Design review of a minibinder against an Acidobacteriota cyclic nucleotide-binding domain-containing protein

The target was a cyclic nucleotide-binding domain-containing protein from an Acidobacteriota bacterium, or possibly one domain of it.

Target sequence: MLTIVEKVLLLQNIELFSLITSEQLSFLAAIAEEIEVAPSHILYRENDVPDGLYVVISGAVAMRRGDHQIDRVGPNGSFGVWALFDDEPRLTTAETLEPSRLLFVQRDEFYEVLSDHVDIVSGLFKQLVGRLRRLATVAETTP

Starting binder, 78 residues: QMSKEERRKMLKKLLEEIKDLKEEVKDLIEDLEEQIENDDDEDDEDESEKREIIEELKELARILDGMIKFLRRVLARR

Co-folded model of the target and the binder:
Amino acid sequence: MLTIVEKVLLLQNIELFSLITSEQLSFLAAIAEEIEVAPSHILYRENDVPDGLYVVISGAVAMRRGDHQIDRVGPNGSFGVWALFDDEPRLTTAETLEPSRLLFVQRDEFYEVLSDHVDIVSGLFKQLVGRLRRLATVAETTP
Amino acid sequence: QMSKEERRKMLKKLLEEIKDLKEEVKDLIEDLEEQIENDDDEDDEDESEKREIIEELKELARILDGMIKFLRRVLARR
Repeated sequence: MLTIVEKVLLLQNIELFSLITSEQLSFLAAIAEEIEVAPSHILYRENDVPDGLYVVISGAVAMRRGDHQIDRVGPNGSFGVWALFDDEPRLTTAETLEPSRLLFVQRDEFYEVLSDHVDIVSGLFKQLVGRLRRLATVAETTP
Repeated sequence: QMSKEERRKMLKKLLEEIKDLKEEVKDLIEDLEEQIENDDDEDDEDESEKREIIEELKELARILDGMIKFLRRVLARR
């Protein structure tokens, strides 16, 4: 079972969360659920209603569209970050490739944390401003 | 410690800033799409790079939409 500090370190790797403090991340870590999953388990399917994001502690997850694998997520990787904000159906099926341990942050609980700690929203926004500025710079330097 | 009214004013300001950023994202997407459409001399690698940037901008727009929806819900509560 992961400690809060270990969960913070995993969540810290998500770029969207890179400008919020360790204290702020600890509130997200407190709601993060650790799950153990057998190989070949379907976490969600294409067209499912999005319900949260996942971080891989150990193991591996395939991202598929139909029977075509389009990505593979290993330890310290995350997927489904958009599920926290996006109401659009899942674009892929997520299936474990081997015995896996995952960290799951449920969308509804994420929003409760934000409601209690609205300063987190400012940190997320600051990251997004930086992201736009970097993308705009790349666009300007592309011939 | 901030009063409820001060918090609401701050959140309304943040909401407007997020909407403004979304407009900047939209404008950049449109500019890049226009560049792809109007430049016949552009090779496949240059066009591919611009399309990747457009996809990242579209992801950014979706996150901003989610934040807008969230802030509207918080601000709608009494």

All structures and outcomes described here came from computation, so they are predictions rather than measurements.

The first candidate made the binder replacements E17->W and L28->N, and was predicted to reduce affinity greatly compared with the template, meaning the best design so far, here the starting one. In the binder's first helix, W17 lay against target F125 as the glutamate had. L28 had rested on target A136, whereas N28 only grazed A136 and L132. Elsewhere, binder R73 gained a hydrogen bond to target Y111, but binder L14, R62 and I63 lost their respective interactions with target F125, D86 and F85. A polar amide probably suited the nonpolar patch poorly, though the tryptophan may have shared the blame. Neither replacement was kept.

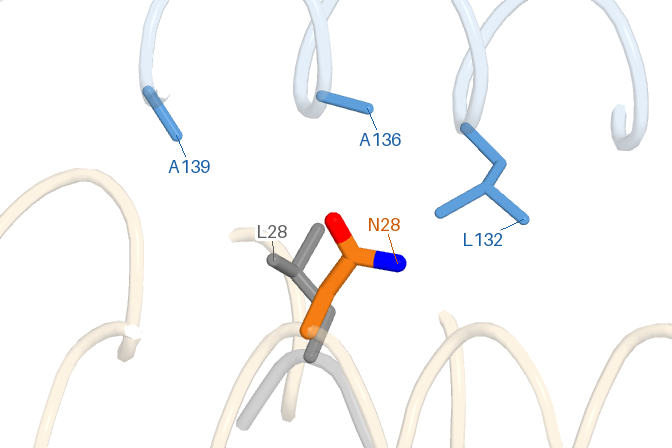
Binder L28->N beside target L132, A136 and A139, with the old side chain in gray, the new one in orange and target residues in blue. Here and below, any dashes link polar atoms that lie close in one sampled model; a bond that most other predictions lack is treated as absent in the text.

The pairing of I53->S and G66->V merited a look because it impaired predicted binding. Both sites lay in the binder's second helix. I53 had sat against target V138 and A139, and the small, polar serine scarcely reached V138. V66 made contact with target F85 and D86, where glycine had offered little, while binder M67 lost target L124. Losing the isoleucine's hydrophobic surface may have outweighed anything the valine added, but the two effects were not separated. The template stayed as it was.

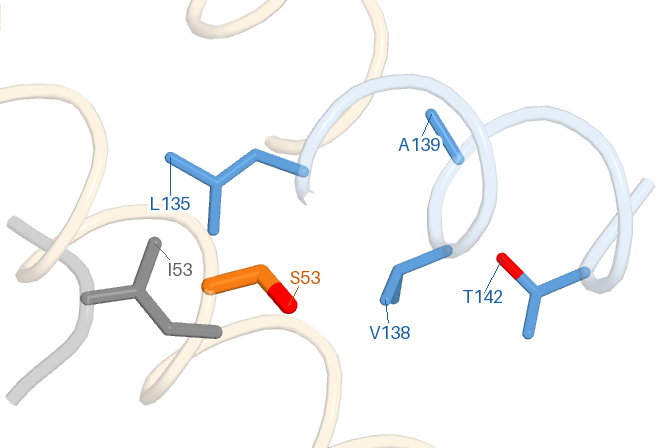
Binder I53->S with target L135, V138, A139 and T142.

Computed binding for R62->H was essentially unaltered. The arginine, in the binder's second helix, had formed a salt bridge with target D86, and histidine stayed in contact with that residue without the ion pair. This suggested that the bridge contributed little, as is common when water competes for the charges. The template retained R62.

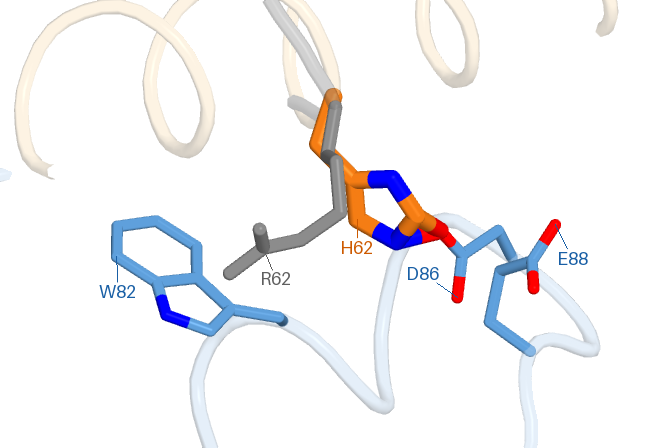
Binder R62->H near target W82, D86 and E88.

R73->Y, compared with the template, was predicted to leave affinity about the same. Late in the binder's second helix, R73 had only brushed target Y111, and the tyrosine found no lasting partner. An aromatic ring apparently had little to gain at this edge of the interface, and it was not adopted.

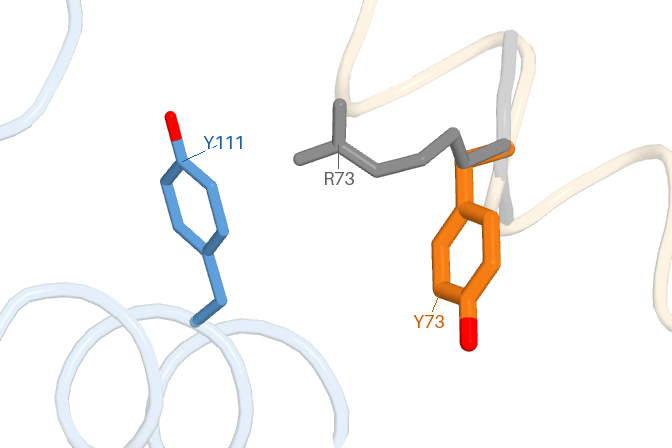
Binder R73->Y beside target Y111.

The candidate with E17->D and L60->F was of interest because it weakened modelled binding. Binder D17 kept the contact with target F125. In the second helix, L60 had nestled against target L128 and L132; phenylalanine held both and also reached target R131, whose salt bridge with binder E59 disappeared. The larger ring may have disturbed that pairing, although an effect of the shorter acid at position 17 could not be excluded. Both replacements were dropped.

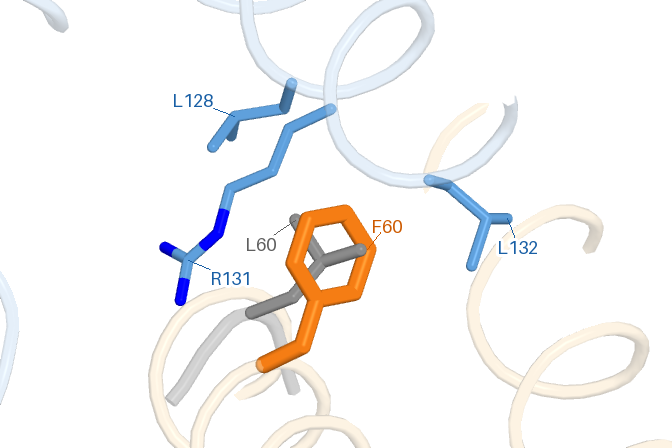
Binder L60->F with target L128, R131 and L132.

For F70->L, the computation gave weaker binding. The ring, in the binder's second helix, had lain against target Y111, L114 and V121. Leucine kept Y111 and L114 but exchanged V121 for target F85 and F110. Binder K69 also lost its salt bridge with target D87, and binder R73 came close to the like charge of target R107. The broad aromatic side chain seemed to seat this end of the helix better, and F70 remained.

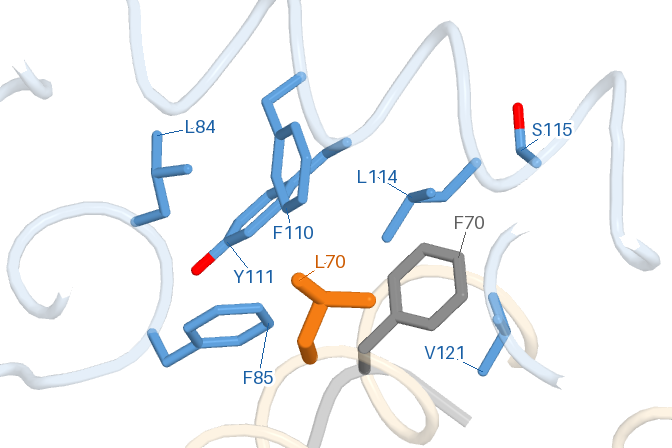
Binder F70->L among target residues including F85, F110, Y111, L114 and V121.

M67->L was predicted to enhance affinity relative to the template. In the binder's second helix, methionine had touched target F85, L124 and L128. Leucine retained only F85, while binder F70 gained target S115. These contacts did not readily explain the gain. Leucine has less flexibility to lose on binding, which may have helped in this particular setting. The candidate became the new template.

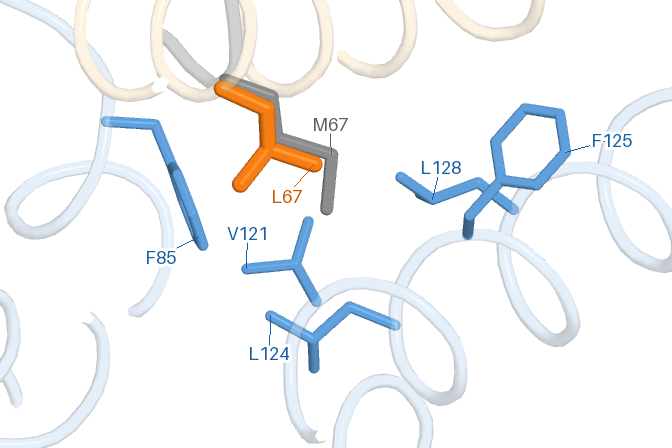
Binder M67->L with target F85, V121, L124, F125 and L128.

L67->A deserved attention because it impaired predicted binding. Alanine hardly reached target F85, on which leucine had rested. Binder F70 picked up F85 but lost target S115 and V121, and binder I63 lost F85. A methyl group was probably too small to fill this hydrophobic space and support its neighbours. The template kept L67.

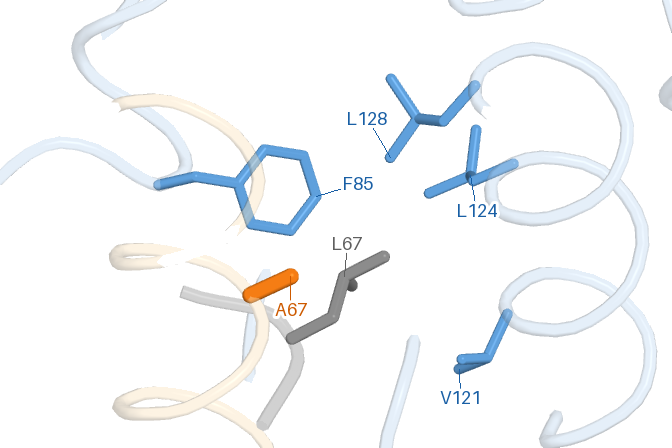
Binder L67->A with target F85, V121, L124 and L128.

Computed binding for E56->Y together with R62->N was much weaker. In the binder's second helix, Y56 lay against target L135 just as glutamate had. N62 gave up the salt bridge with target D86 and barely reached it. Since histidine had shed the same bridge at little cost, suspicion fell on the bulky tyrosine or on asparagine's short reach and poor helix propensity, but the contacts did not settle the matter. Neither was carried forward.

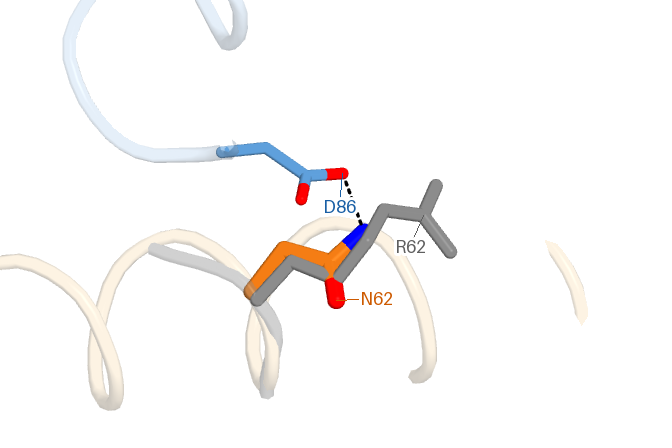
Binder R62->N opposite target D86.

E17->G with I18->N, set against the template, was predicted to raise affinity. Both first-helix residues had leaned on target F125; N18 still did, while G17 hardly touched it. Binder L14 traded target F125 for S122, binder E24 met target L132, and binder L67 reached target L124, although binder F70 lost target V121. Glycine and asparagine usually make poor helix residues, so the benefit may have come from a small resettling of the helices on the target. Neither could be credited alone, and both entered the template.

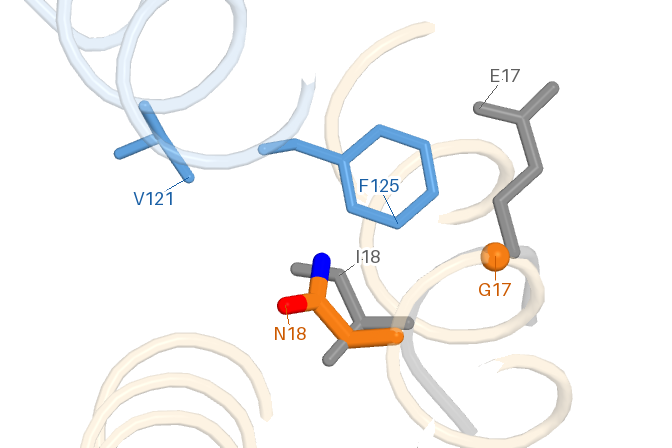
Binder E17->G and I18->N beside target V121 and F125.

I63->A was worth examining because it severely impaired modelled binding. In the binder's second helix, isoleucine had pressed against target F85 and L128. Alanine still touched both, and target W82 too, so the set of partners did not account for the drop. Most likely it filled far less of the space between these large hydrophobic side chains. I63 was retained.

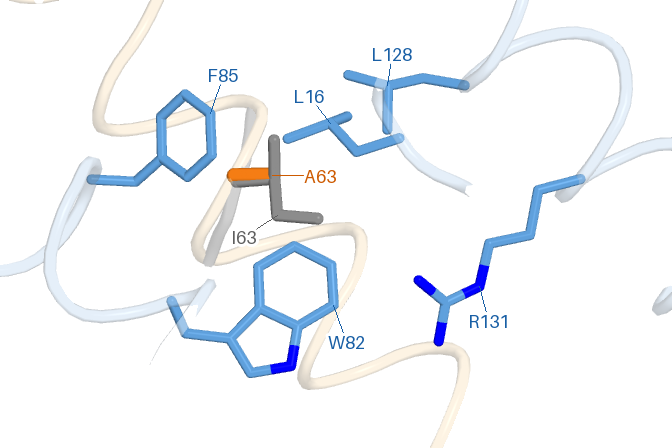
Binder I63->A among target L16, W82, F85, L128 and R131.

With M10->V and R62->I, computed binding came out about the same. In the binder's first helix, M10 had contacted target D119, whereas valine merely skimmed target V118. I62 touched target D86 without a salt bridge, echoing the histidine result. Unless their effects cancelled, neither original side chain seemed essential. The template was unchanged.

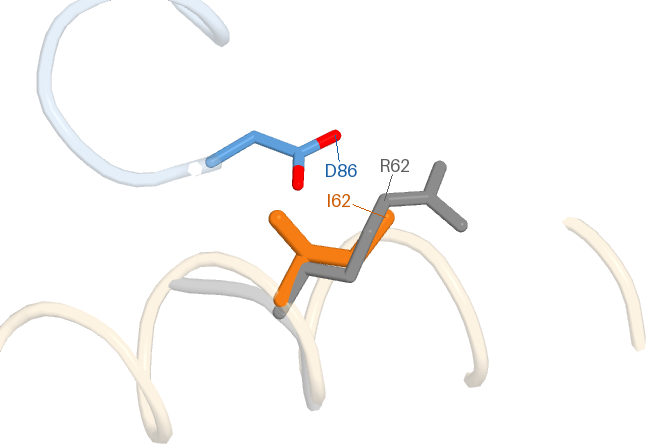
Binder R62->I next to target D86.

R77->N was predicted to roughly preserve the template's affinity. In the loop at the binder's C-terminal end, arginine had made only glancing contact with target S115, and asparagine made none that persisted. There was apparently little to lose here, and the replacement was not taken up.

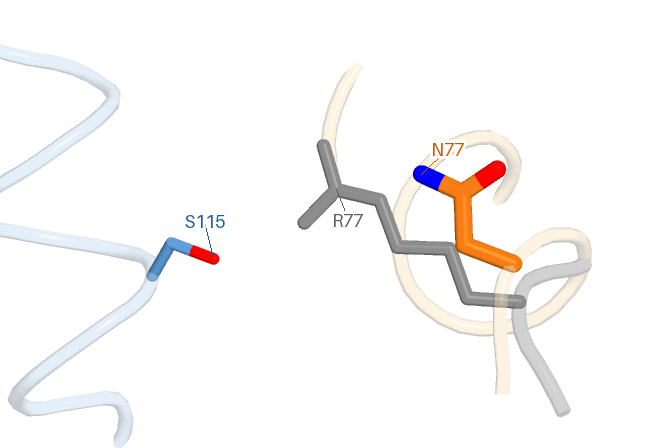
Binder R77->N near target S115.

E49->P was notable because it scarcely moved predicted binding. Both residues, early in the binder's second helix, only brushed target T142, though binder L67 lost its contact with target L124. Proline normally disrupts a helix but is often tolerated near its start, which may have applied here. The template kept E49.

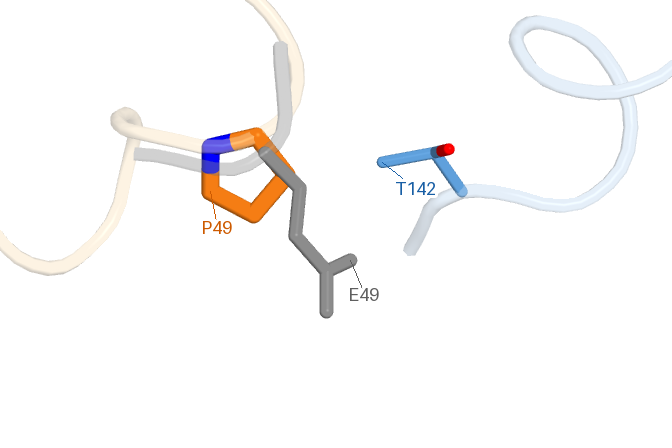
Binder E49->P near target T142.

For L28->I combined with F70->L, the computation gave far weaker binding. Binder L28 had rested on target A136, while the beta-branched isoleucine only skimmed target L132, A136 and A139. L70 held target Y111 and L114 but swapped S115 for F110. F70->L alone had been unfavorable in an earlier template, so it probably contributed again, and looser packing at position 28 may have added to the loss. Both were discarded.

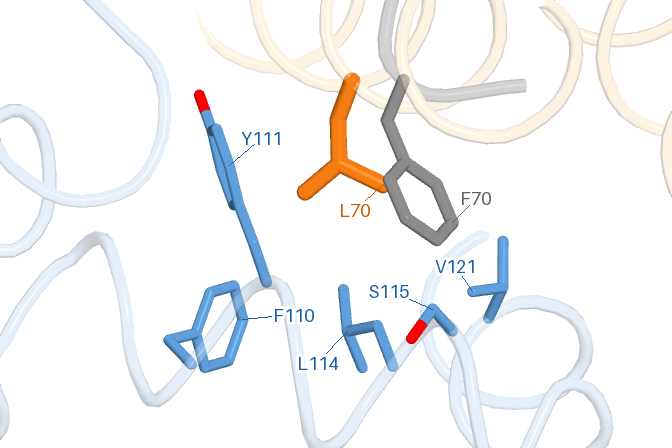
Binder F70->L with target F110, Y111, L114, S115 and V121.

L67->M, a return to the starting residue, was predicted to leave affinity close to the template's. Methionine touched target F85 and L124 as leucine had, and binder L14 regained target F125. Leucine's earlier advantage did not reappear with G17 and N18 present, suggesting that it depended on context. The template retained L67.

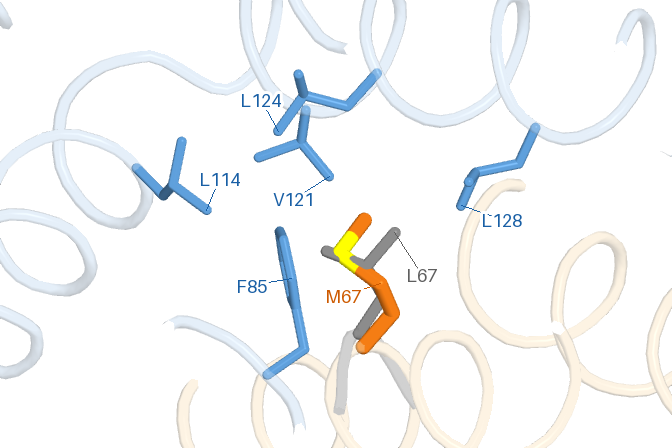
Binder L67->M with target F85, L114, V121, L124 and L128.

I53->Y warranted a look because it sharply weakened predicted binding. Binder I53 had contacted target V138 and A139, and tyrosine kept only V138. Taken with the serine candidate, which also carried a second replacement, this suggested a site suited to a medium-sized aliphatic side chain, where a long aromatic one fitted poorly. The replacement was not kept.

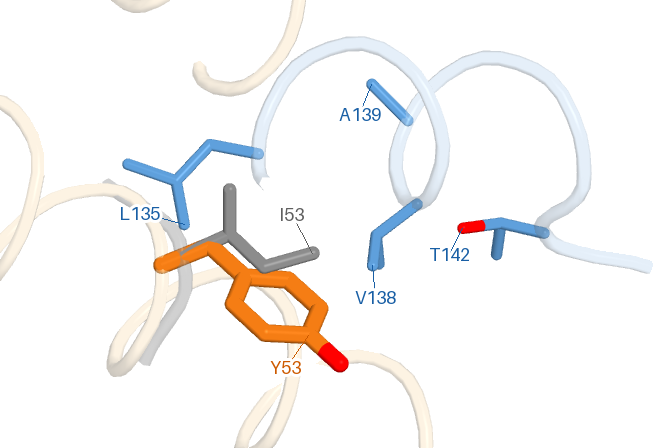
Binder I53->Y with target L135, V138, A139 and T142.

The best design overall carried E17->G, I18->N and M67->L, and was predicted to bind far better than the starting design, with a confidently modelled interface.

Final binder sequence: QMSKEERRKMLKKLLEGNKDLKEEVKDLIEDLEEQIENDDDEDDEDESEKREIIEELKELARILDGLIKFLRRVLARR

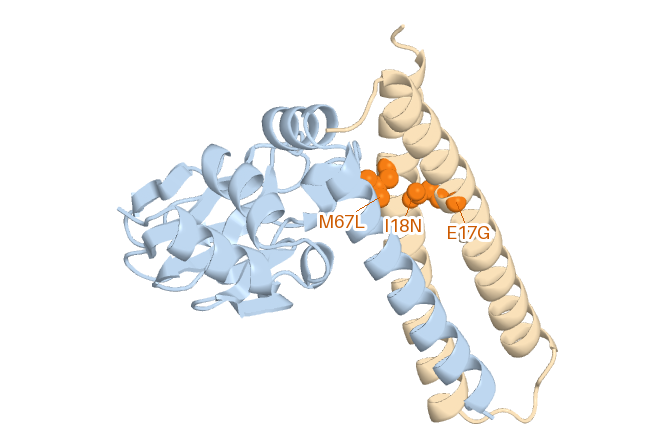
The whole final complex, with the target in pale blue, the binder in pale orange and the side chains that differ from the start as orange spheres.

For this target, the predictions favored two helices presenting closely fitted hydrophobic side chains. The clearest evidence lay in the binder's second helix: isoleucine at 53 against target V138 and A139, isoleucine at 63 against target F85 and L128, leucine or methionine at 67 against target F85 and L124, and phenylalanine at 70 against target Y111 and L114. Leucines at binder positions 28 and 60 also appeared preferred, though they were changed only in pairs. Binder L21, V25, L57 and L64 extended the modelled hydrophobic face but were never varied. Opposite target F125, the predictions favored binder G17 and N18 taken together.

Binder positions 49, 73 and 77 tolerated the replacements tried, and the salt bridge from binder R62 to target D86 seemed dispensable. The predictions argued against alanine at binder position 63 or 67, tyrosine at 53 and leucine at 70. On the less certain evidence of paired replacements, they also discouraged small polar residues at 28 and 53, and aromatic rings at 56 and 60.